Nanobody design against the proteinase inhibitor SMPI

The target was proteinase inhibitor I36 SMPI from Streptomycetaceae, possibly a single domain of it.

Target sequence: MRRRIVCALALTTSLLSAMASPGAFAGEATAASCVPGQVCFWAAPGFTGTPAATFELATTNANECVSLPDGVDALSFANRMDRYVTMYQSRECATEGDFSTYPGQGVFVPKVPYVVRAFQIWEKP

Starting nanobody, numbered sequentially along the chain: QVQLVESGGGLVQPGRSLRLSCAASGYTFDNNLMAWYRQAPGKQRELVASIAPGYPPDYADSVKGRFTISRDNGKNTVYLQMNSLKPEDTAVYYCNVNMNGYWGQGTQVTVSS

Modelled complex:
């Protein structure tokens, strides 16, 4: 297993063209859009923009590789599940690529050490 | 080839201490979560303690306050200090990296009078 330093960030923040609403949310999402029971992935560092993928604990099988959707390369993530999570560079959760395991209960990673393309959550002991 | 070698187990009386070590080879584990699991006869393997870089250690309720996990990145080694041992701590103890992939043979801890 290996941990690698995240390659240089090449992504510019891609904000949706949102009409400004009176007192509404700005066009910039924060990690607060990732609610308890979710794990959320952003294609830019710093939880910028709308999450590119969001998964719910209730519908995510533990001990099973979950690929992010095709074309989604995550540069930040938040784990709001009450589960340990392993984040993989490989979209197939292959261990020849970079991977690392993070605790549950509100882990927020604004700059991943490597591009994340898949994850796996673990059952509670 | 990642290899994990647990050591430090043995037979001890209740109330005594043991220190388990797990040496890793094949990869550097500086930035990885390391964990200790245990499996008693007839029971499922359970998480005992974990330590991830930049996060507080985590412990099973049954060992909290008695066991301490630590790591020495220079030696690529993780430790479990087990104090105030009880008969219910009797198990084979395994270390693990990132809760995935690779398991050692384990080290037997037996706590009995």
């Amino acid at each position: 297993m290996r941990r690698r330093i995240v390659c240089a960030l090449a992504l510019t923040t891609s904000l949706l063209s949102a009409m400004a609403s009176p007192g509404a949310f700005a066009g910039e999402a924060t990690a607060a859009s990732c609610v308890p029971g979710q794990v959320c992935f952003w294609a830019a560092p710093g939880f910028t923009g709308t999450p590119a993928a969001t998964f719910e604990l209730a519908t995510t099988n533990a001990n099973e590789c979950v690929s992010l959707p095709d074309g989604v390369d995550a540069l930040s993530f938040a784990n709001r599940m009450d589960r340990y999570v392993t984040m993989y560079q490989s979209r197939e959760c292959a261990t020849e690529g970079d991977f690392s395991t993070y605790p549950g209960q509100g882990v927020f990673v604004p700059k991943v050490p490597y591009v994340v393309r898949a994850f796996q959550i673990w059952e509670k002991p | 080839q990642v290899q994990l070698v647990e050591s430090g187990g043995g037979l001890v009386q209740p109330g005594r201490s043991l220190r388990l070590s797990c040496a890793a080879s094949g990869y550097t584990f500086d930035n990885n979560l390391m964990a200790w699991y245990r499996q008693a006869p007839g029971k499922q393997r359970e998480l005992v303690a974990s330590i991830a870089p930049g996060y507080p250690p985590d412990y099973a309720d049954s060992v909290k306050g008695r066991f301490t996990i630590s790591r020495d990145n220079g030696k690529n080694t993780v430790y479990l200090q087990m104090n105030s041992l009880k008969p219910e701590d009797t198990a084979v103890y395994y270390c693990n990296v990132n809760m995935n992939g690779y398991w050692g043979q384990g080290t037997q801890v037996t706590v009995s009078s």

All structures and changes in binding were predicted computationally, and none was confirmed by measurement.

The first trial changed Met99 in the nanobody's CDR3 loop to phenylalanine. Our model suggested that Met99Phe greatly hindered recognition of the target. The methionine had packed against the target's Tyr84, Thr101 and Trp122, whereas the variant could not be placed reliably. A rigid ring may have been harder to fit there than a flexible chain, at least in this design. The change was dropped.

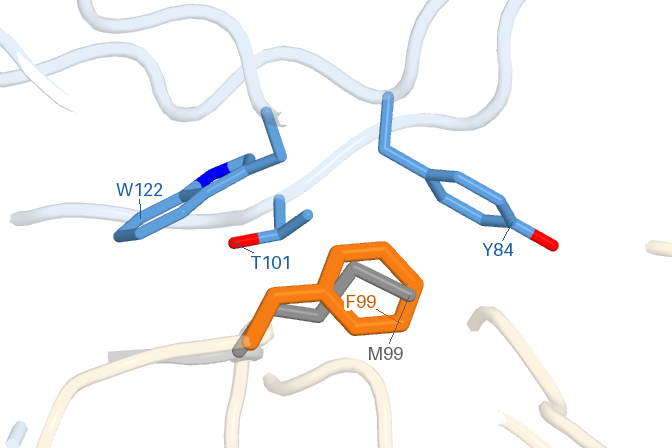
Met99Phe overlaid on the earlier pose near Tyr84, Thr101 and Trp122, with the old side chain gray, the new one orange and target residues blue. These views use one predicted model apiece and draw its polar contacts as dashes; a bond that most other predictions lack is treated as absent in the text.

Trial 2 made Asp58Met in CDR2. With it in place, predicted binding was weaker than for the best design so far, still the starting nanobody. The aspartate had formed a hydrogen bond with the target's Tyr84, and methionine is a poor partner for a tyrosine hydroxyl. Losing that bond may explain why the variant's position on the target became uncertain. Asp58 stayed.

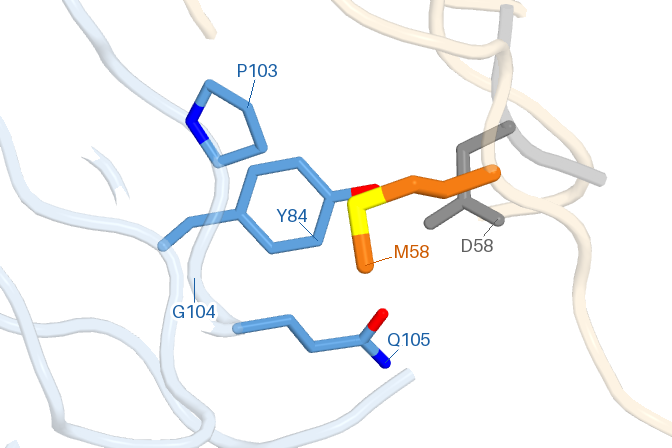
Asp58Met with the target's Tyr84, Pro103, Gly104 and Gln105.

Trial 3 introduced Phe29Lys in CDR1, and the computed change in binding was negligible. The phenylalanine had no consistent contact with the target, while the lysine hydrogen bonded to the backbone of the target's Phe99. That bond may only have repaid the cost of restraining a long side chain and stripping water from it. The change was not kept.

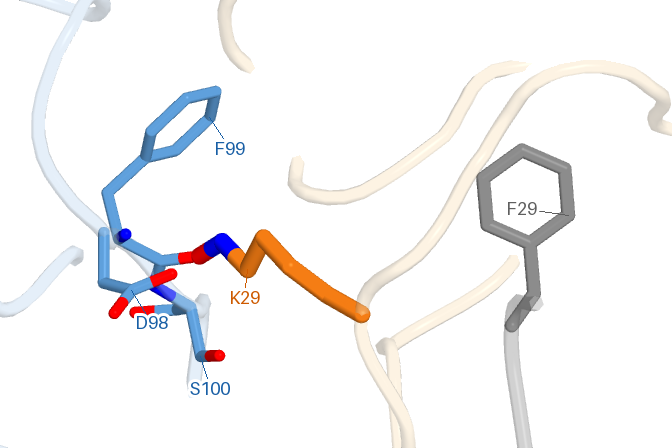
Phe29Lys near the target's Asp98, Phe99 and Ser100, with the old binder overlaid on the new pose.

Trial 4 combined Tyr55Trp and Asp58Val in CDR2. The model suggested that the pair severely impaired recognition. Tyr55 had rested against the target's Tyr102, Pro103 and Val107, Asp58 had bonded to the target's Tyr84, and the variant had no dependable pose. Tryptophan is bulkier than tyrosine and valine's side chain cannot hydrogen bond, so either could have contributed. Both were discarded.

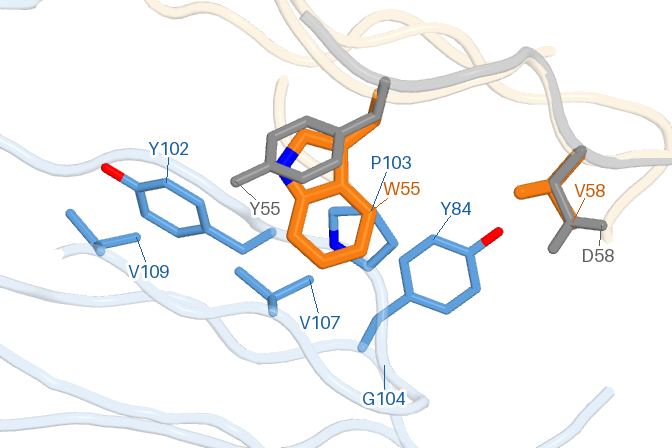
Tyr55Trp and Asp58Val overlaid on the earlier pose near the target's Tyr84, Tyr102, Pro103 and Val107.

Trial 5 made Asn98Ile in CDR3, and binding was predicted to be far weaker than for the best design so far. The asparagine had lain along the target's strand at Phe99, Ser100 and Thr101. Its backbone bonded to Thr101, and its side chain to that residue's backbone. Isoleucine has no amide to pair with a strand, which probably helps explain why no convincing complex emerged. Asn98 was retained.

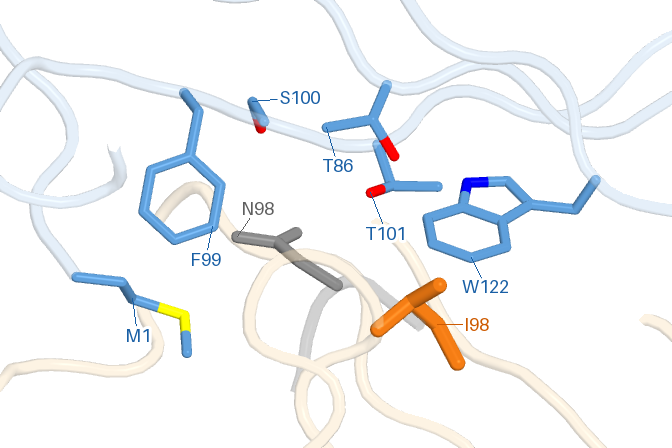
Asn98Ile overlaid on the earlier pose near the target's Phe99, Ser100 and Thr101.

Trial 6 tested Leu33Tyr in CDR1. The predicted effect on binding was a large decrease. The leucine had packed against the target's Tyr84 and Thr101, and with tyrosine the model settled on no clear arrangement. The longer, flat side chain may not have fitted a space suited to a compact hydrocarbon, and it was not adopted.

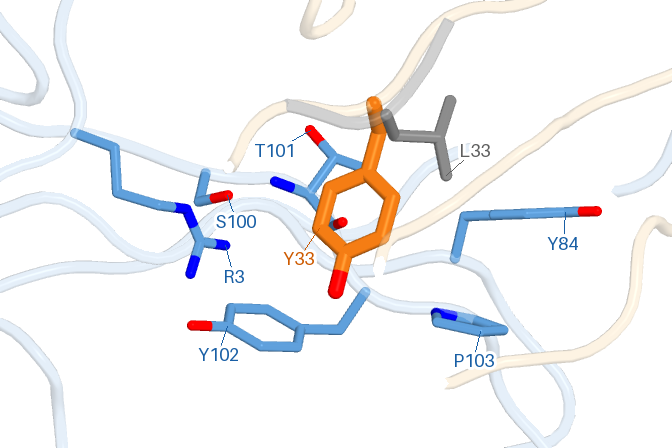
Leu33Tyr overlaid on the earlier pose near the target's Tyr84, Thr101, Tyr102 and Pro103.

Trial 7 made Tyr55Phe in CDR2, which our model suggested hindered recognition. The change kept the ring that had met the target's Tyr102, Pro103 and Val107 and removed only the hydroxyl, yet the pose became unreliable. No hydrogen bond had been seen for that hydroxyl, so the contacts did not explain the loss. The tyrosine stayed.

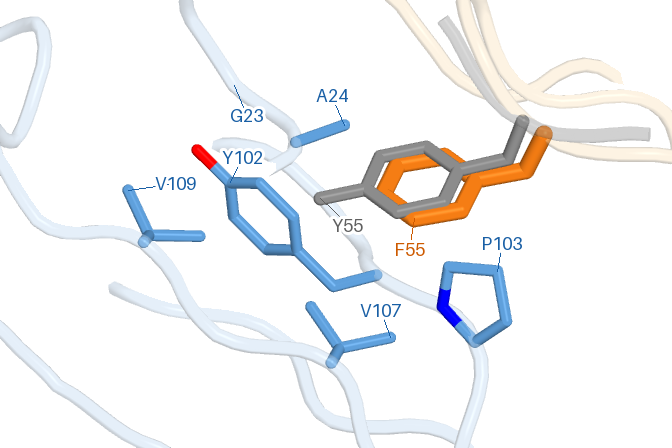
Tyr55Phe with the target's Tyr102, Pro103, Val107 and Val109.

Trial 8 put Tyr55Leu at the same position. With leucine there, modelled binding was much weaker than for the best design so far, and the variant could not be positioned with confidence. Leucine is hydrophobic but lacks the broad, flat face that tyrosine can lay against a proline such as the target's Pro103. Its larger penalty relative to phenylalanine suggested that the ring mattered. It too was dropped.

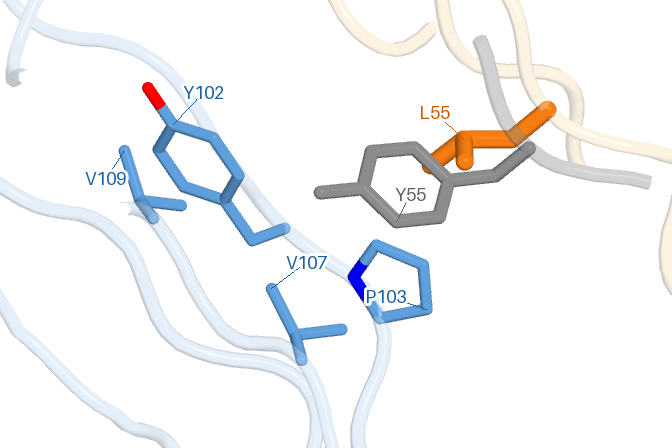
Tyr55Leu overlaid on the earlier pose near the target's Tyr102, Pro103 and Val107.

Trial 9 introduced Leu33Asp in CDR1, and the computed result was a steep fall in binding. The leucine's packing on the target's Tyr84 and Thr101 gave way to an uncertain pose. Aspartate offers less nonpolar surface, and its charge is costly to bury. Together with the tyrosine result, this suggested that both size and nonpolar character counted here. Leu33 remained.

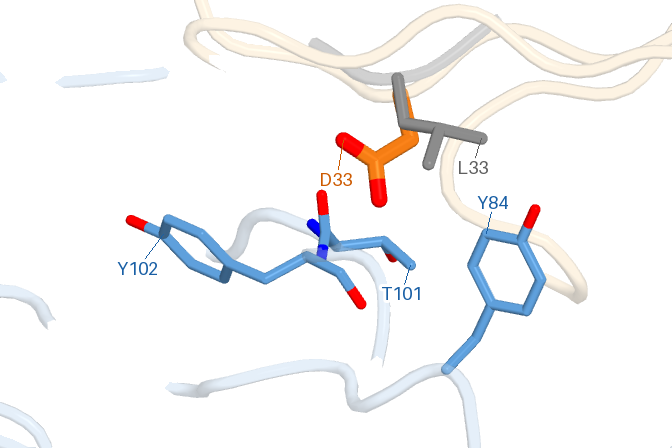
Leu33Asp overlaid on the earlier pose near the target's Tyr84, Thr101 and Tyr102.

Trial 10 made Tyr102Ala in the nanobody's CDR3. The model suggested that this enhanced recognition of the target. The tyrosine had only grazed the target's Thr95, and the alanine made no lasting contact, so the contacts did not account for the gain. Removing a bulky, little-used ring may have let the loop settle more easily. This variant became the best design so far.

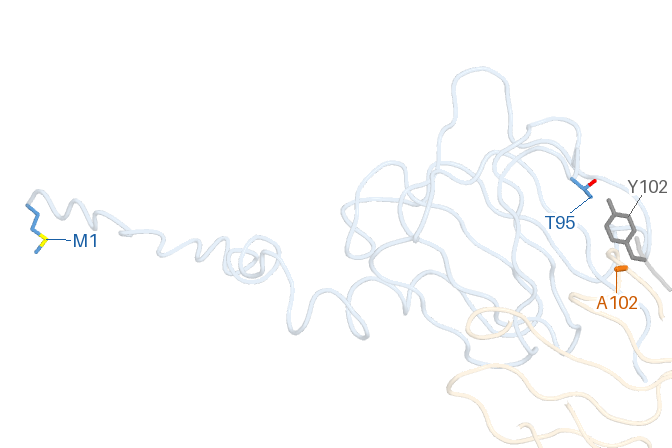
The nanobody's Tyr102Ala with the target's Met1 and Thr95.

Trial 11 repeated Met99Phe, now alongside Ala102. With it in place, predicted binding was far weaker than for the best design so far. The methionine had still packed against the target's Tyr84, Thr101 and Trp122, and the phenylalanine variant again lacked a trustworthy pose. Trimming the nanobody's residue 102 was apparently not enough to accommodate the ring, and the change was set aside.

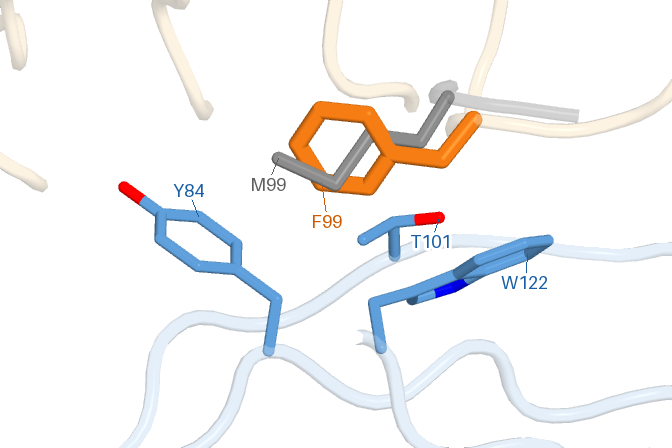
Met99Phe with the target's Tyr84, Thr101 and Trp122.

Trial 12 made Asn32Lys in CDR1, for which the predicted change in binding was an increase. The asparagine had no regular partner on the target. The lysine formed a salt bridge with the target's Asp98 and hydrogen bonds to its Ser100 and the backbone of its Phe99. The nanobody's Asn98 also gained a bond to that backbone. Lysine at position 29 had reached the same backbone without benefit, so the charge pairing and fuller network probably made the difference. Lys32 was carried forward.

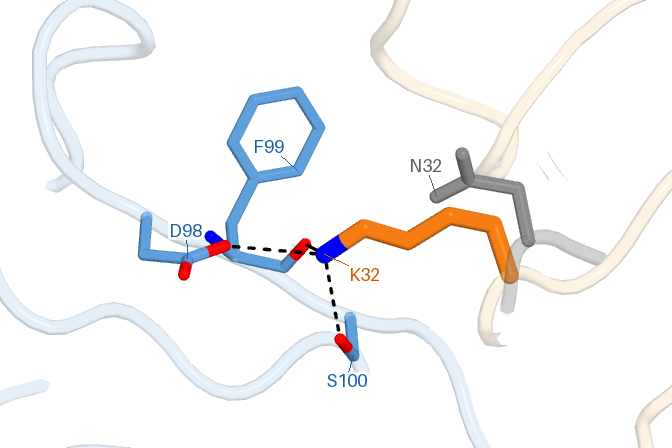
Asn32Lys with the target's Asp98, Phe99 and Ser100.

Trial 13 paired Ala52Leu in CDR2 with Asn100Ile in CDR3. Our model suggested that together they improved recognition. Ala52 had scarcely reached the target's Pro103, whereas leucine packed against both that proline and the target's Tyr102. Asn100 had hydrogen bonded to the target's Tyr88 and rested on its Trp122. Isoleucine gave up the bond but packed against the target's Thr86, Tyr88, Phe99 and Trp122, a largely aromatic patch suited to a hydrocarbon side chain. Both changes plausibly buried more nonpolar surface, though their contributions could not be separated. Both were kept.

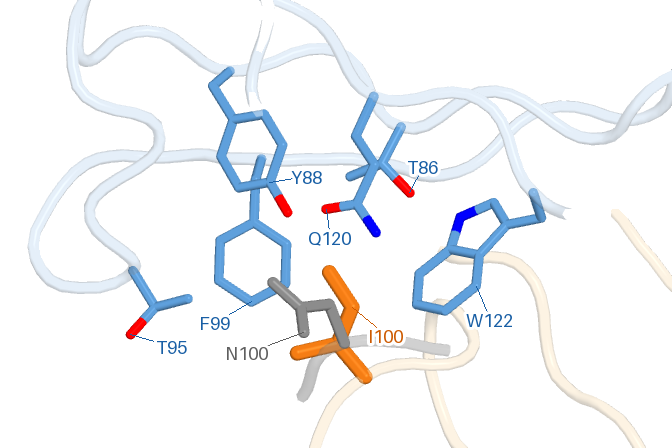
Asn100Ile with the target's Thr86, Tyr88, Phe99 and Trp122.

Trial 14 tested Asn98Ala in CDR3, and binding was computed to be much weaker than for the best design so far. The asparagine had bonded to the backbone of the target's Phe99 and Thr101. Without it the nanobody shifted, and the alanine merely brushed the target's Tyr88, Thr95, Phe99 and Trp122. Lys32 lost its links to the target's Asp98 and Ser100, and Ile100 lost its packing on the target's Tyr88. Since both a small and a larger nonpolar replacement had fared badly, the amide probably held the nanobody in register. Asn98 stayed.

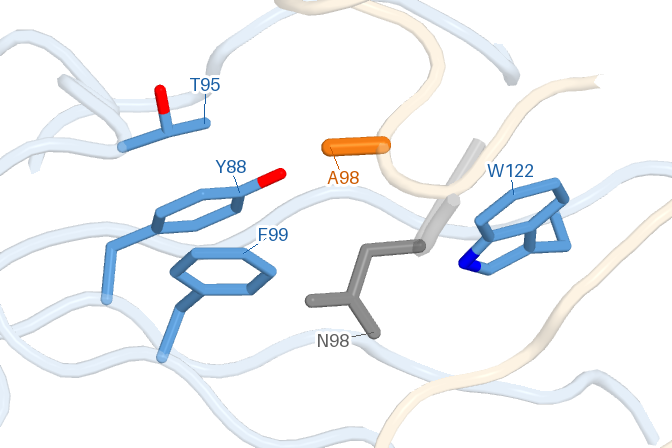
Asn98Ala near the target's Tyr88, Thr95, Phe99 and Trp122, with the old binder overlaid on the new pose.

Trial 15 made Met99Phe in the design carrying Lys32, Leu52, Ile100 and Ala102. The predicted effect on binding was an increase. The phenylalanine kept the methionine's contacts with the target's Tyr84, Thr101 and Trp122 and also reached its Pro125. In the nanobody's framework, Tyr37 gained packing on that proline while Leu47 lost it. The ring had been strongly disfavored twice, so its benefit seemed to depend on the changes from trials 12 and 13. These may have steadied the interface enough to seat it, though which mattered was not established. The change was kept.

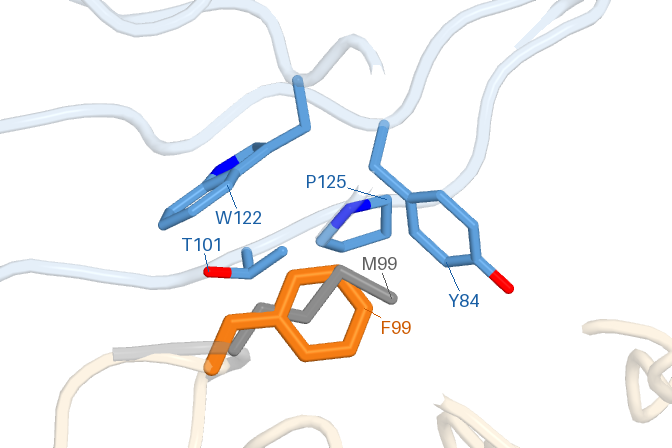
Met99Phe with the target's Tyr84, Thr101, Trp122 and Pro125.

Trial 16 introduced Tyr55Asp in CDR2, and the model suggested that it greatly hindered recognition. The tyrosine had packed against the target's Pro103 and Val107, while the aspartate variant had no well-defined pose. A short, charged side chain was probably a poor match for this nonpolar surface. Tyr55 was retained.

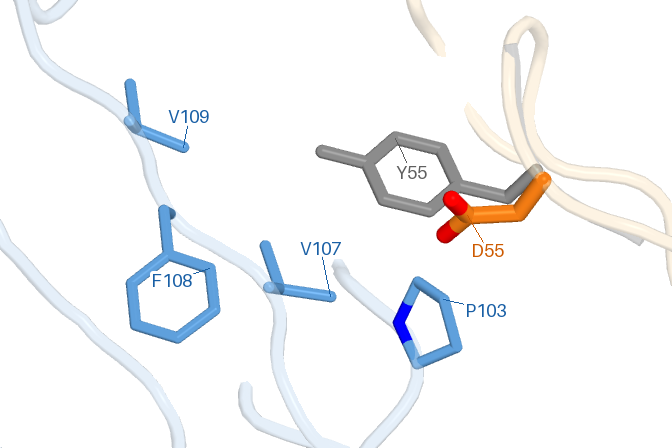
Tyr55Asp overlaid on the earlier pose near the target's Pro103, Val107, Phe108 and Val109.

The best design overall came from trial 15 and carried Asn32Lys, Ala52Leu, Met99Phe, Asn100Ile and Tyr102Ala. It was predicted to bind far better than the starting nanobody, with a confidently modelled interface.

Final sequence: QVQLVESGGGLVQPGRSLRLSCAASGYTFDNKLMAWYRQAPGKQRELVASILPGYPPDYADSVKGRFTISRDNGKNTVYLQMNSLKPEDTAVYYCNVNFIGAWGQGTQVTVSS

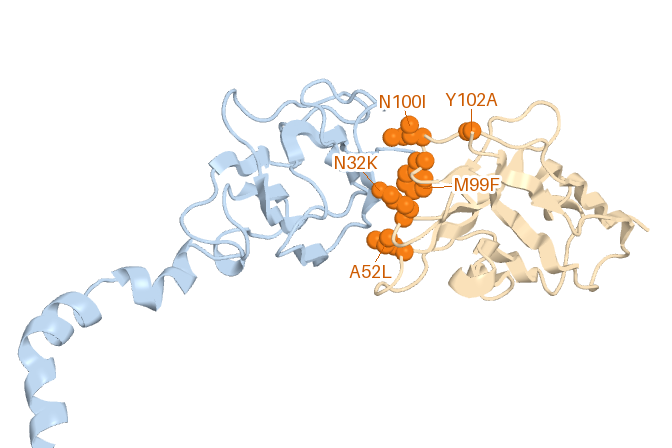
The final complex, with the target pale blue, the nanobody pale orange and side chains that differ from the start as orange spheres.

The predictions favored a binder with a polar grip on the target's strand from Phe99 to Thr101. The nanobody's Asn98 supplied an amide for that backbone, and its Lys32 added hydrogen bonds and a positive charge opposite the target's Asp98. The target's Tyr84 was served by hydrogen bonds from the nanobody's Ser50 and Asp58 and by packing from its Leu33 and Leu47.

Around these, the predictions favored well-fitted nonpolar side chains. The nanobody's Tyr55 covered the target's Pro103 and Val107. Leu52 and Ile100, tested only as a pair, filled in against the target's Tyr102 and Pro103 and the patch around its Tyr88 and Trp122. Phenylalanine at nanobody position 99 reached from the target's Tyr84 to its Pro125, but was favored only once Lys32, Leu52 and Ile100 were present. At nanobody position 102, alanine was preferred to tyrosine. The changes to avoid in the nanobody, on these predictions, were nonpolar replacements for Asn98 or Asp58, a large ring or negative charge at position 33, and the replacements tried for Tyr55, even one as similar as phenylalanine.